# A nanobody against a LuxR-type helix-turn-helix protein

The surface this nanobody covers is a largely helical face of a *Sphingomonas* HTH LuxR-type domain-containing protein, together with an extended stretch near its C-terminus. All structures and binding outcomes here are computed, not measured.

Target: MLNATERVIAGRRATPTVHTPAPTSELLSLREREIAQLVTCGLSNKEIAQTLRISHWTVSTHLRRVFAKLDINRRVELCRLVTNENAPRLPG

Starting nanobody: QVQLQESGGGLVQAGGSLRLSCAASGISTSNSFVAWYRQTPGKQRERIAIITSGGGASYVDSVKGRFTISRDDAKNTMYLQMNSLIPEDTAVYYCNLTSFRRRALSFFWGRGTQVTVSS

In silico complex, binder last:
């Protein structure tokens, strides 16, 4: 059983009969993984471009590739694929 | 198992400074993106600063120029230097680590440290 995070990075393998899960880290380039991480942290494309010191156009291009590889259409779908561990509790 | 522990919070007068630390165990920070979030009662948690594994940093407008995020991967520790504090900065501050771990994208959270800025 794959959790949401594994669906983001689960890979191309020669597994025959089941729907292919979300692409592995092997399908996302290093830059695509960096951009996906920043999206899940809530940064806008402008903020990502500034943080990585690349153009806004380059961010948009990589993000479209991430969406295509993960078979998703929106940033919020990417954020839903993240596993939250040790989620903090509010002080009582 | 991964644990993040914040320290360095406390009470400070407006205009003052604090340095928050976040020590990680069970995971290396060197391949991770590190962020600081804060939360006031009744509001959603807000990301205020992030630093990538390569050192690029970004801040929300309300803290730009006053706060500096940094990392020391040799000590597996991250920092938030907070200058020119104002009462609106009063919140619980959480460190957050985002990483591809075991080919999954995971968020790890600290337990938080209280910062209180008196006027």
């Amino acid at each position: 059983m794959l959790n949401a995070t594994e669906r983001v990075i689960a890979g191309r393998r020669a597994t025959p009969t089941v729907h292919t899960p979300a692409p592995t880290s092997e399908l996302l380039s290093l830059r695509e993984r960096e951009i996906a991480q920043l999206v899940t942290c809530g940064l806008s494309n402008k903020e990502i471009a500034q943080t990585l010191r690349i153009s806004h156009w380059t961010v948009s291009t990589h993000l479209r590739r991430v969406f295509a590889k993960l078979d998703i259409n929106r940033r919020v779908e990417l954020c839903r694929l993240v596993t939250n561990e040790n989620a903090p509790r509010l002080p009582g | 198992q991964v644990q993040l522990q914040e320290s360095g919070g406390g009470l400070v007068q407006a205009g003052g400074s604090l340095r928050l630390s976040c020590a990680a165990s069970g995971i290396s920070t060197s391949n991770s993106f590190v962020a600081w979030y804060r939360q006031t009662p009744g509001k959603q948690r807000e990301r205020i600063a992030i630093i990538t594994s390569g050192g690029g940093a970004s801040y929300v407008d309300s803290v730009k120029g006053r706060f500096t995020i940094s990392r020391d991967d040799a000590k597996n520790t991250m920092y938030l230097q907070m200058n020119s504090l104002i009462p609106e900065d009063t919140a619980v501050y959480y460190c957050n680590l985002t990483s591809f771990r075991r080919r999954a994208l995971s968020f790890f959270w600290g337990r938080g440290t209280q910062v209180t800025v008196s006027s």

Numbering runs sequentially along each chain, without an antibody scheme. Each round makes one or two swaps in the template, the best design so far.

## The CDR2 face

Round 1 swaps binder Ile50 to Asp. The isoleucine rests against target Leu38, Cys41 and Leu43. Judged against the template, the swap confers diminished predicted binding. No reliable pose emerges, probably because a carboxylate is costly to bury against a nonpolar patch.

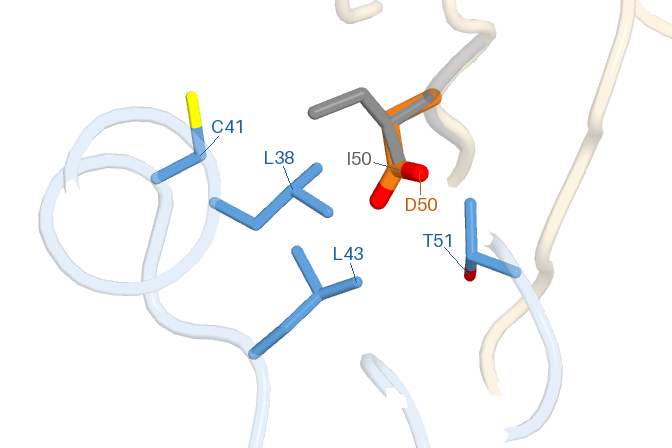
Ile50 to Asp, overlaid on the earlier pose near Leu38, Cys41 and Leu43, with the old side chain gray, the new one orange and target residues blue. Only one of the repeated predictions is pictured each time, with dashes for its possible hydrogen bonds; the discussion ignores those that don't recur across predictions.

Round 2 combines Ile50 to Ser, over the same patch, with Arg102 to Tyr in CDR3, where the arginine grazes target Ile9. It seems from the prediction that this variant binds less strongly. Its placement is uncertain; serine may leave the patch uncovered, though either swap could be responsible.

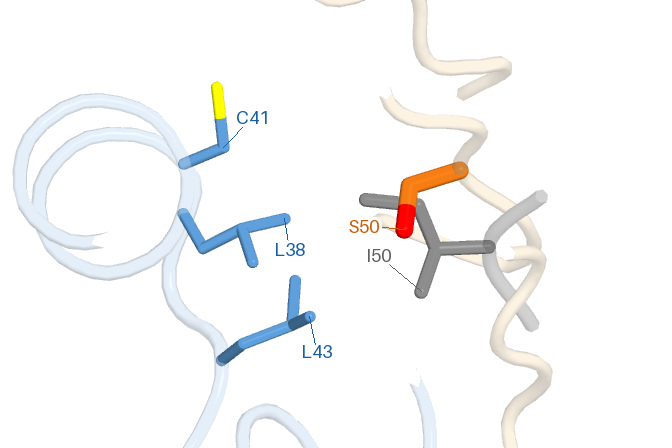
Ile50 to Ser, with target Leu38, Cys41 and Leu43.

Round 3 changes Thr52 to Pro, replacing a residue that leans on target Leu38. With proline present, the binder's hold is expected to loosen. Again there is no dependable pose. Proline lacks an amide hydrogen and restricts the backbone, so it may distort CDR2.

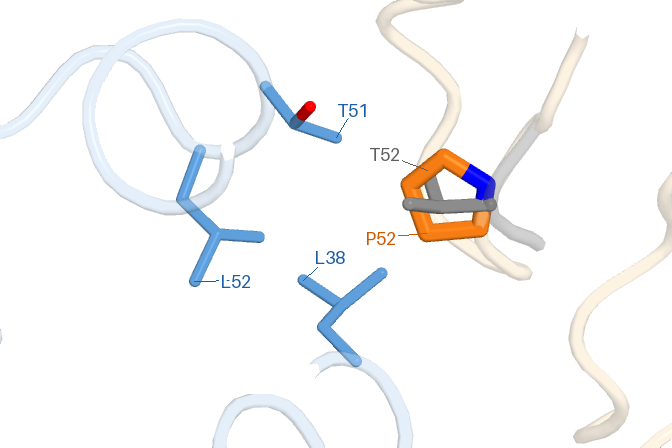
Thr52 to Pro, with target Leu38, Thr51 and Leu52.

## CDR3 and the edge of CDR2

Round 4 pairs Ser58 to Asn with Leu105 to Ile. The serine skims target Leu43, Glu47 and Thr51; the leucine contacts target Gln37, Thr40 and Val82, and its backbone hydrogen-bonds to Thr83. The takeaway is that predicted binding improves greatly, and this becomes the template.

Asn58 settles against target Leu43 and Thr51. Ile105 trades target Gln37 for Ala36 and adds a backbone hydrogen bond to Leu81. Beta-branched residues favor extended backbones, which may help this strand pairing, but the swaps share the credit.

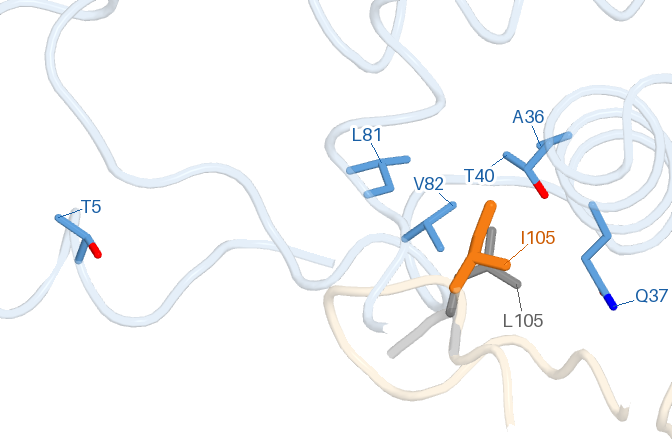
Leu105 to Ile, with target Ala36, Gln37, Thr40, Leu81 and Val82.

Round 5 takes Phe100 to Lys and Arg103 to Asn. The ring now nestles among target Thr24, Ser25, Leu28, Arg33, Ala36 and Gln37, while the arginine hydrogen-bonds to the backbone of target Pro21. Against the template, the pair confers sharply diminished predicted binding. The pose becomes unreliable. Losing the well-surrounded ring is a plausible cause, though the swaps are not separated.

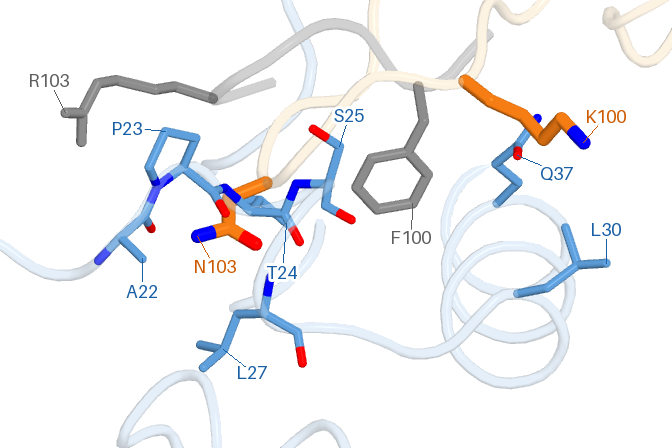
Phe100 to Lys and Arg103 to Asn, overlaid on the earlier pose near target Pro23, Thr24, Ser25 and Gln37.

Round 6 swaps Ile105 to Met, where isoleucine meets target Ala36, Thr40 and Val82. The modelled variant seems to bind less strongly. Methionine keeps those neighbors and reaches Gln37, but the backbone bond to target Leu81 disappears. A flexible, unbranched side chain may support the strand less well.

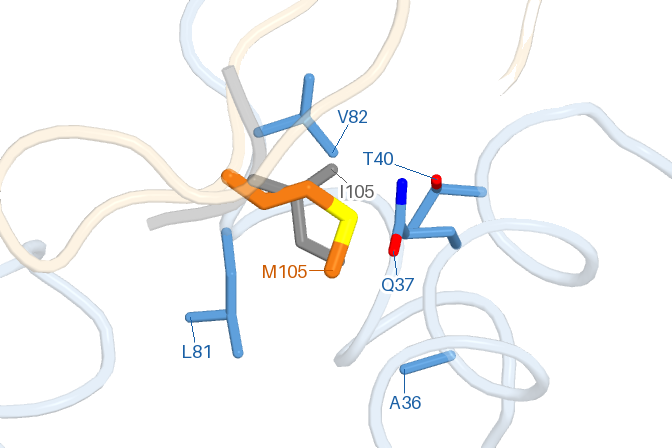
Ile105 to Met, with target Ala36, Gln37, Thr40, Leu81 and Val82.

Round 7 changes Gly56 to Thr, at a spot that only brushes target Thr51. With threonine there, the predicted hold loosens considerably. The new side chain meets target Thr51 and binder Arg47 gains contact with Cys41, but binder Thr52 and Thr98 lose target Leu38 and Cys41, respectively. CDR2 may need glycine's small size or backbone freedom.

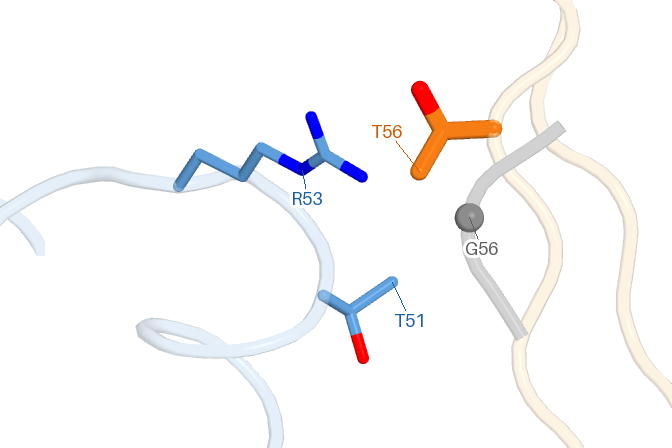
Gly56 to Thr, with target Thr51 and Arg53.

Round 8 swaps Phe100 to Arg alone, removing the ring from its niche between target Leu28, Arg33 and their neighbors. The upshot is that computed binding deteriorates badly. Arginine keeps only target Arg33, placing like charges together. Lost packing and repulsion probably both count, and could also explain the lysine result.

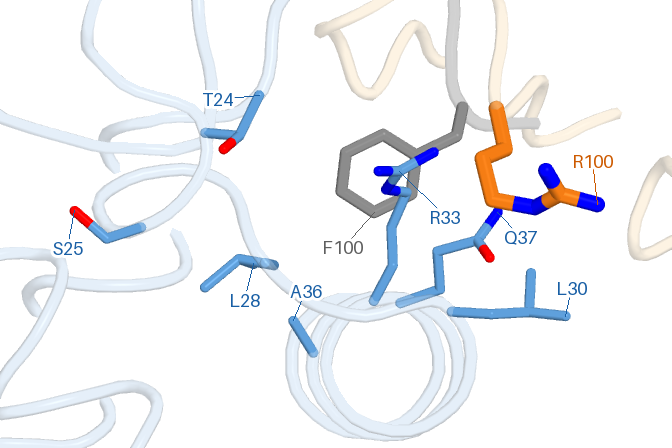
Phe100 to Arg, with target Thr24, Ser25, Leu28, Arg33, Ala36 and Gln37.

## CDR1 and CDR2 over the target helices

Round 9 combines Phe33 to Trp with Ala104 to Lys. The phenylalanine covers target Glu34, Gln37 and Leu38; the alanine lightly touches target Leu81 and Thr83. Relative to the template, the pair confers weaker predicted binding.

Lys104 contacts target Thr83 and forms a salt bridge with Glu85. However, Trp33 loses target Glu34, and binder Thr98 loses its backbone bond to Gln37. The larger ring may displace nearby CDR3, although the lysine could contribute.

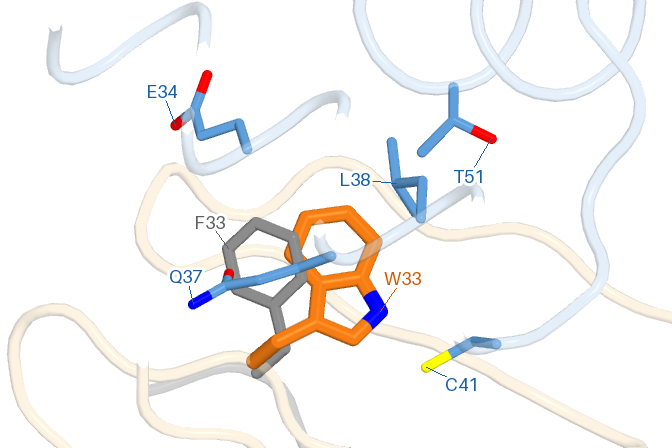
Phe33 to Trp, with target Glu34, Gln37, Leu38 and Cys41.

Round 10 takes Gly56 to Ser, again beside target Thr51. This variant appears in the model to bind less strongly. Serine contacts Thr51 with no losses evident elsewhere, so contacts do not explain the drop. Its smaller penalty than threonine's fits a turn that prefers no side chain.

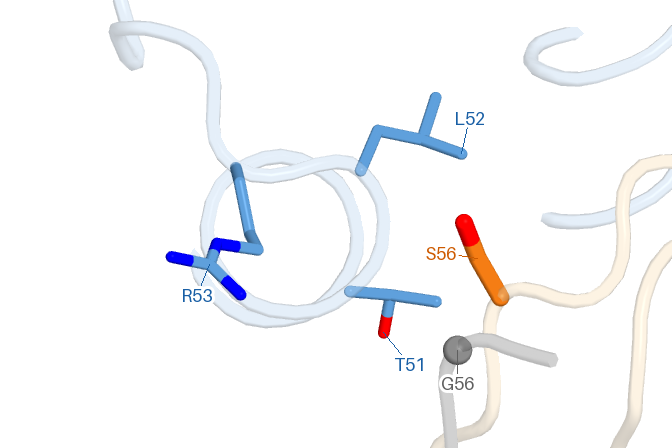
Gly56 to Ser, with target Thr51, Leu52 and Arg53.

Round 11 makes Ile50 to Val, over target Leu38, Cys41 and Leu43, and Asn58 to Asp, against target Leu43 and Thr51. With both present, the hold is predicted to loosen. Valine no longer reaches Cys41, while aspartate loses Thr51 and sits near the like charge of target Glu47. Either change might outweigh the hydrogen bonds gained from binder Ser53 to target Glu34 and binder Arg103 to target Leu70.

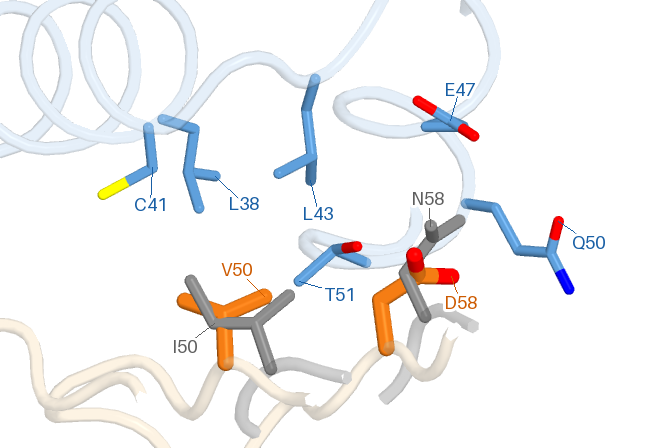
Ile50 to Val and Asn58 to Asp, with target Leu38, Cys41, Leu43, Glu47 and Thr51.

Round 12 swaps Phe33 to Glu, removing the ring over target Glu34, Gln37 and Leu38. The takeaway is that predicted binding deteriorates. Glutamate hydrogen-bonds to Gln37 but abandons Leu38 and approaches Glu34, and binder Thr98 again loses its backbone bond. Repulsion and lost nonpolar cover are the likely costs.

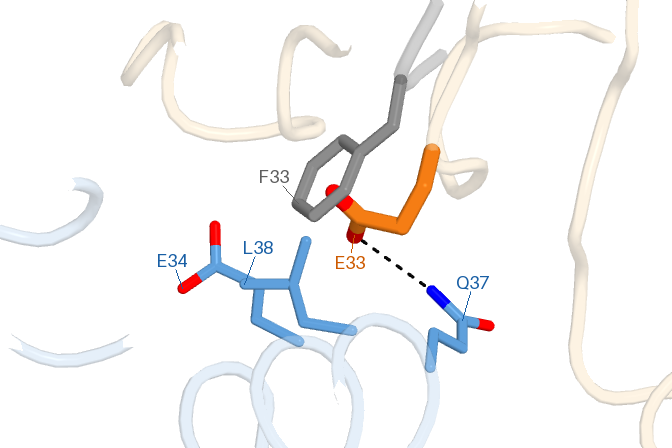
Phe33 to Glu, with target Glu34, Gln37 and Leu38.

## The CDR3 strand and tip

Round 13 changes Ile105 to Phe, in the site lined by target Ala36, Thr40 and Val82. Judged against the template, this confers diminished predicted binding. The ring preserves the backbone pairing and also reaches target Gln37 and Leu78, but binder Phe100 loses Gln37 and binder Thr98 loses Cys41. The extra bulk may crowd its neighbors.

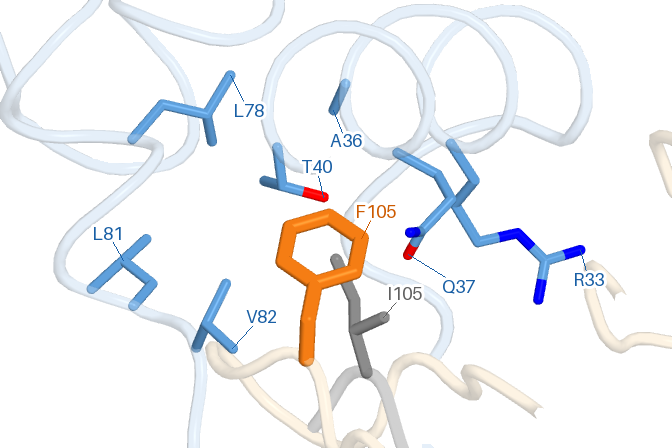
Ile105 to Phe, with target Ala36, Gln37, Thr40, Leu78 and Val82.

Round 14 returns Ile105 to Leu in that same site and swaps Phe107 to Glu. Phe107 lies against target Thr40, Cys41, Val82 and Asn84, its backbone paired with Thr83 and Glu85. The computed variant seems to bind less strongly.

Leu105 lacks the bond to target Leu81. Glu107 retains the pairing but otherwise touches only target Val82, and binder Trp109 loses its hydrogen bond to Asn84. Both swaps plausibly weaken the strand's grip.

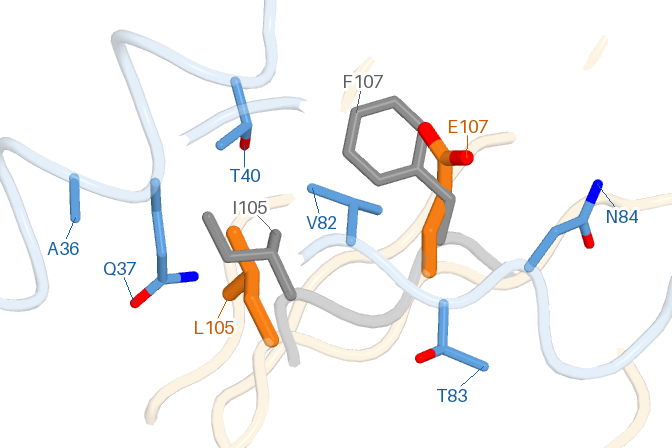
Ile105 to Leu and Phe107 to Glu, with the old binder overlaid on the new pose near target Thr40, Val82, Thr83 and Asn84.

Round 15 pairs Ser99 to His with Arg102 to Trp. The serine grazes target Gln37, and the arginine skims target Pro23, Thr24 and Ser25. With these in place, the hold is expected to loosen. Neither new ring finds a stable partner, and the contacts offer little further explanation.

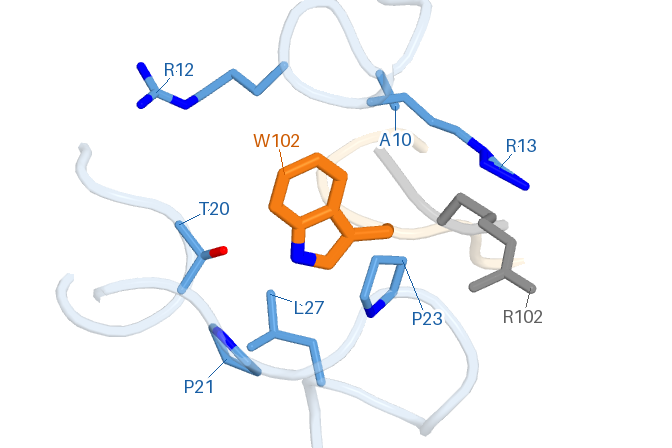
Arg102 to Trp, with the old binder overlaid on the new pose near target Thr20, Pro21, Pro23 and Leu27.

## Around target Glu34 and Thr40

Round 16 swaps Phe33 to Leu, above target Glu34, Gln37 and Leu38. The upshot is that predicted binding improves, and leucine enters the template. It keeps Gln37 and Leu38 and exchanges Glu34 for Cys41, while binder Asn31 gains a backbone hydrogen bond to Gln37.

A smaller nonpolar side chain apparently fits better here. Binder Ile50 and Thr98 lose target Cys41, and Ile105 loses Ala36, so those contacts look dispensable.

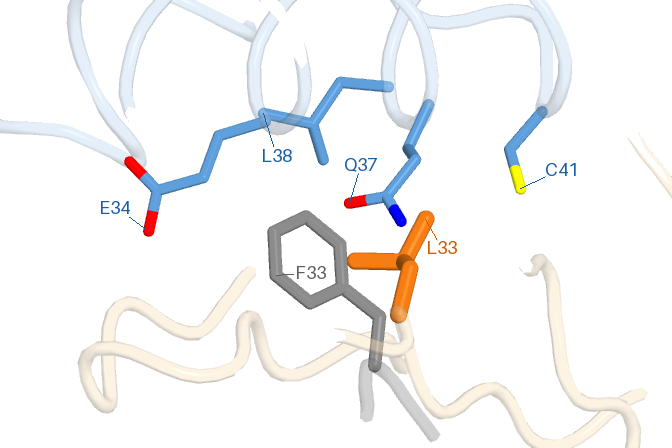
Phe33 to Leu, with target Glu34, Gln37, Leu38 and Cys41.

Round 17 combines Gly54 to Ser with Phe107 to Arg. The glycine only just reaches target Glu34; the ring covers target Thr40, Cys41, Val82 and Asn84. Against the template, the pair confers improved predicted binding, and both are kept.

Ser54 hydrogen-bonds to target Glu34 through its backbone and side chain. Arg107 gives up target Cys41 but preserves the other contacts and the strand pairing, adding hydrogen bonds to Thr40's backbone and hydroxyl. Unlike glutamate, arginine offers a long stem tipped with donors, which may suit this site. Neither swap is tested alone.

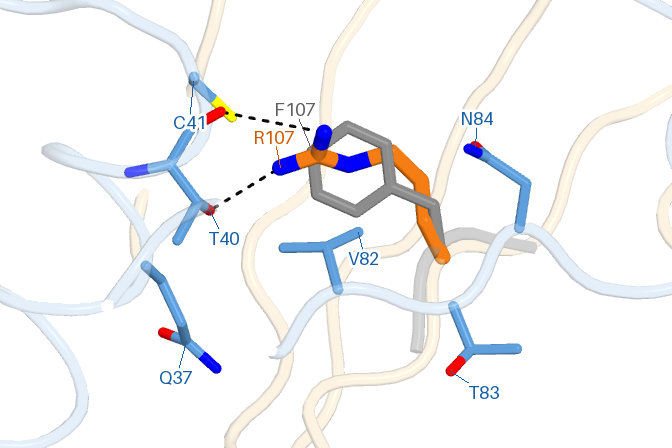
Phe107 to Arg, with target Gln37, Thr40, Cys41, Val82, Thr83 and Asn84.

## The whole interface

The best design carries Leu33, Ser54, Asn58, Ile105 and Arg107. It is predicted to bind far better than the starting nanobody, with a confidently modelled interface.

Final nanobody: QVQLQESGGGLVQAGGSLRLSCAASGISTSNSLVAWYRQTPGKQRERIAIITSSGGANYVDSVKGRFTISRDDAKNTMYLQMNSLIPEDTAVYYCNLTSFRRRAISRFWGRGTQVTVSS

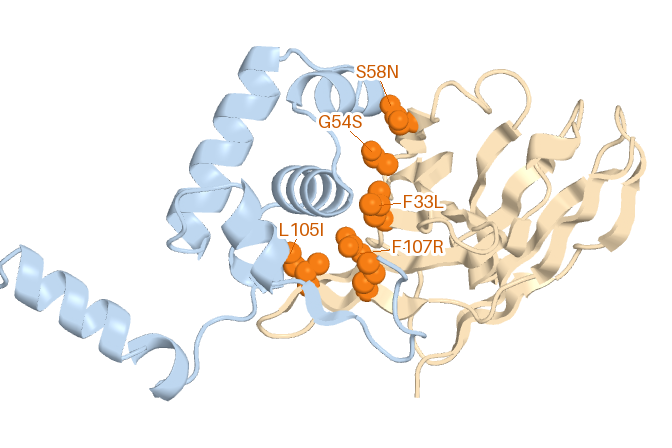
The final complex, with the target pale blue, the binder pale orange and side chains that differ from the start as orange spheres.

The predictions favor nonpolar cover for target Leu38, Cys41 and Leu43, supplied by binder Leu33 and Ile50, and an aromatic ring at binder position 100 between target Leu28 and Arg33. They also favor CDR3 pairing with the backbone of target Leu81, Thr83 and Glu85, with beta-branched isoleucine at binder position 105.

Around this core, the favored design uses hydrogen-bond donors, although the evidence comes from paired swaps: binder Ser54 for target Glu34, Asn58 for Thr51, and Arg107 for Thr40.

On the binder, the predictions argue against acids at positions 33 and 50, and probably at 58 and 107. They also disfavor positive charge at 100, proline at 52, methionine or phenylalanine at 105, and adding a side chain to Gly56.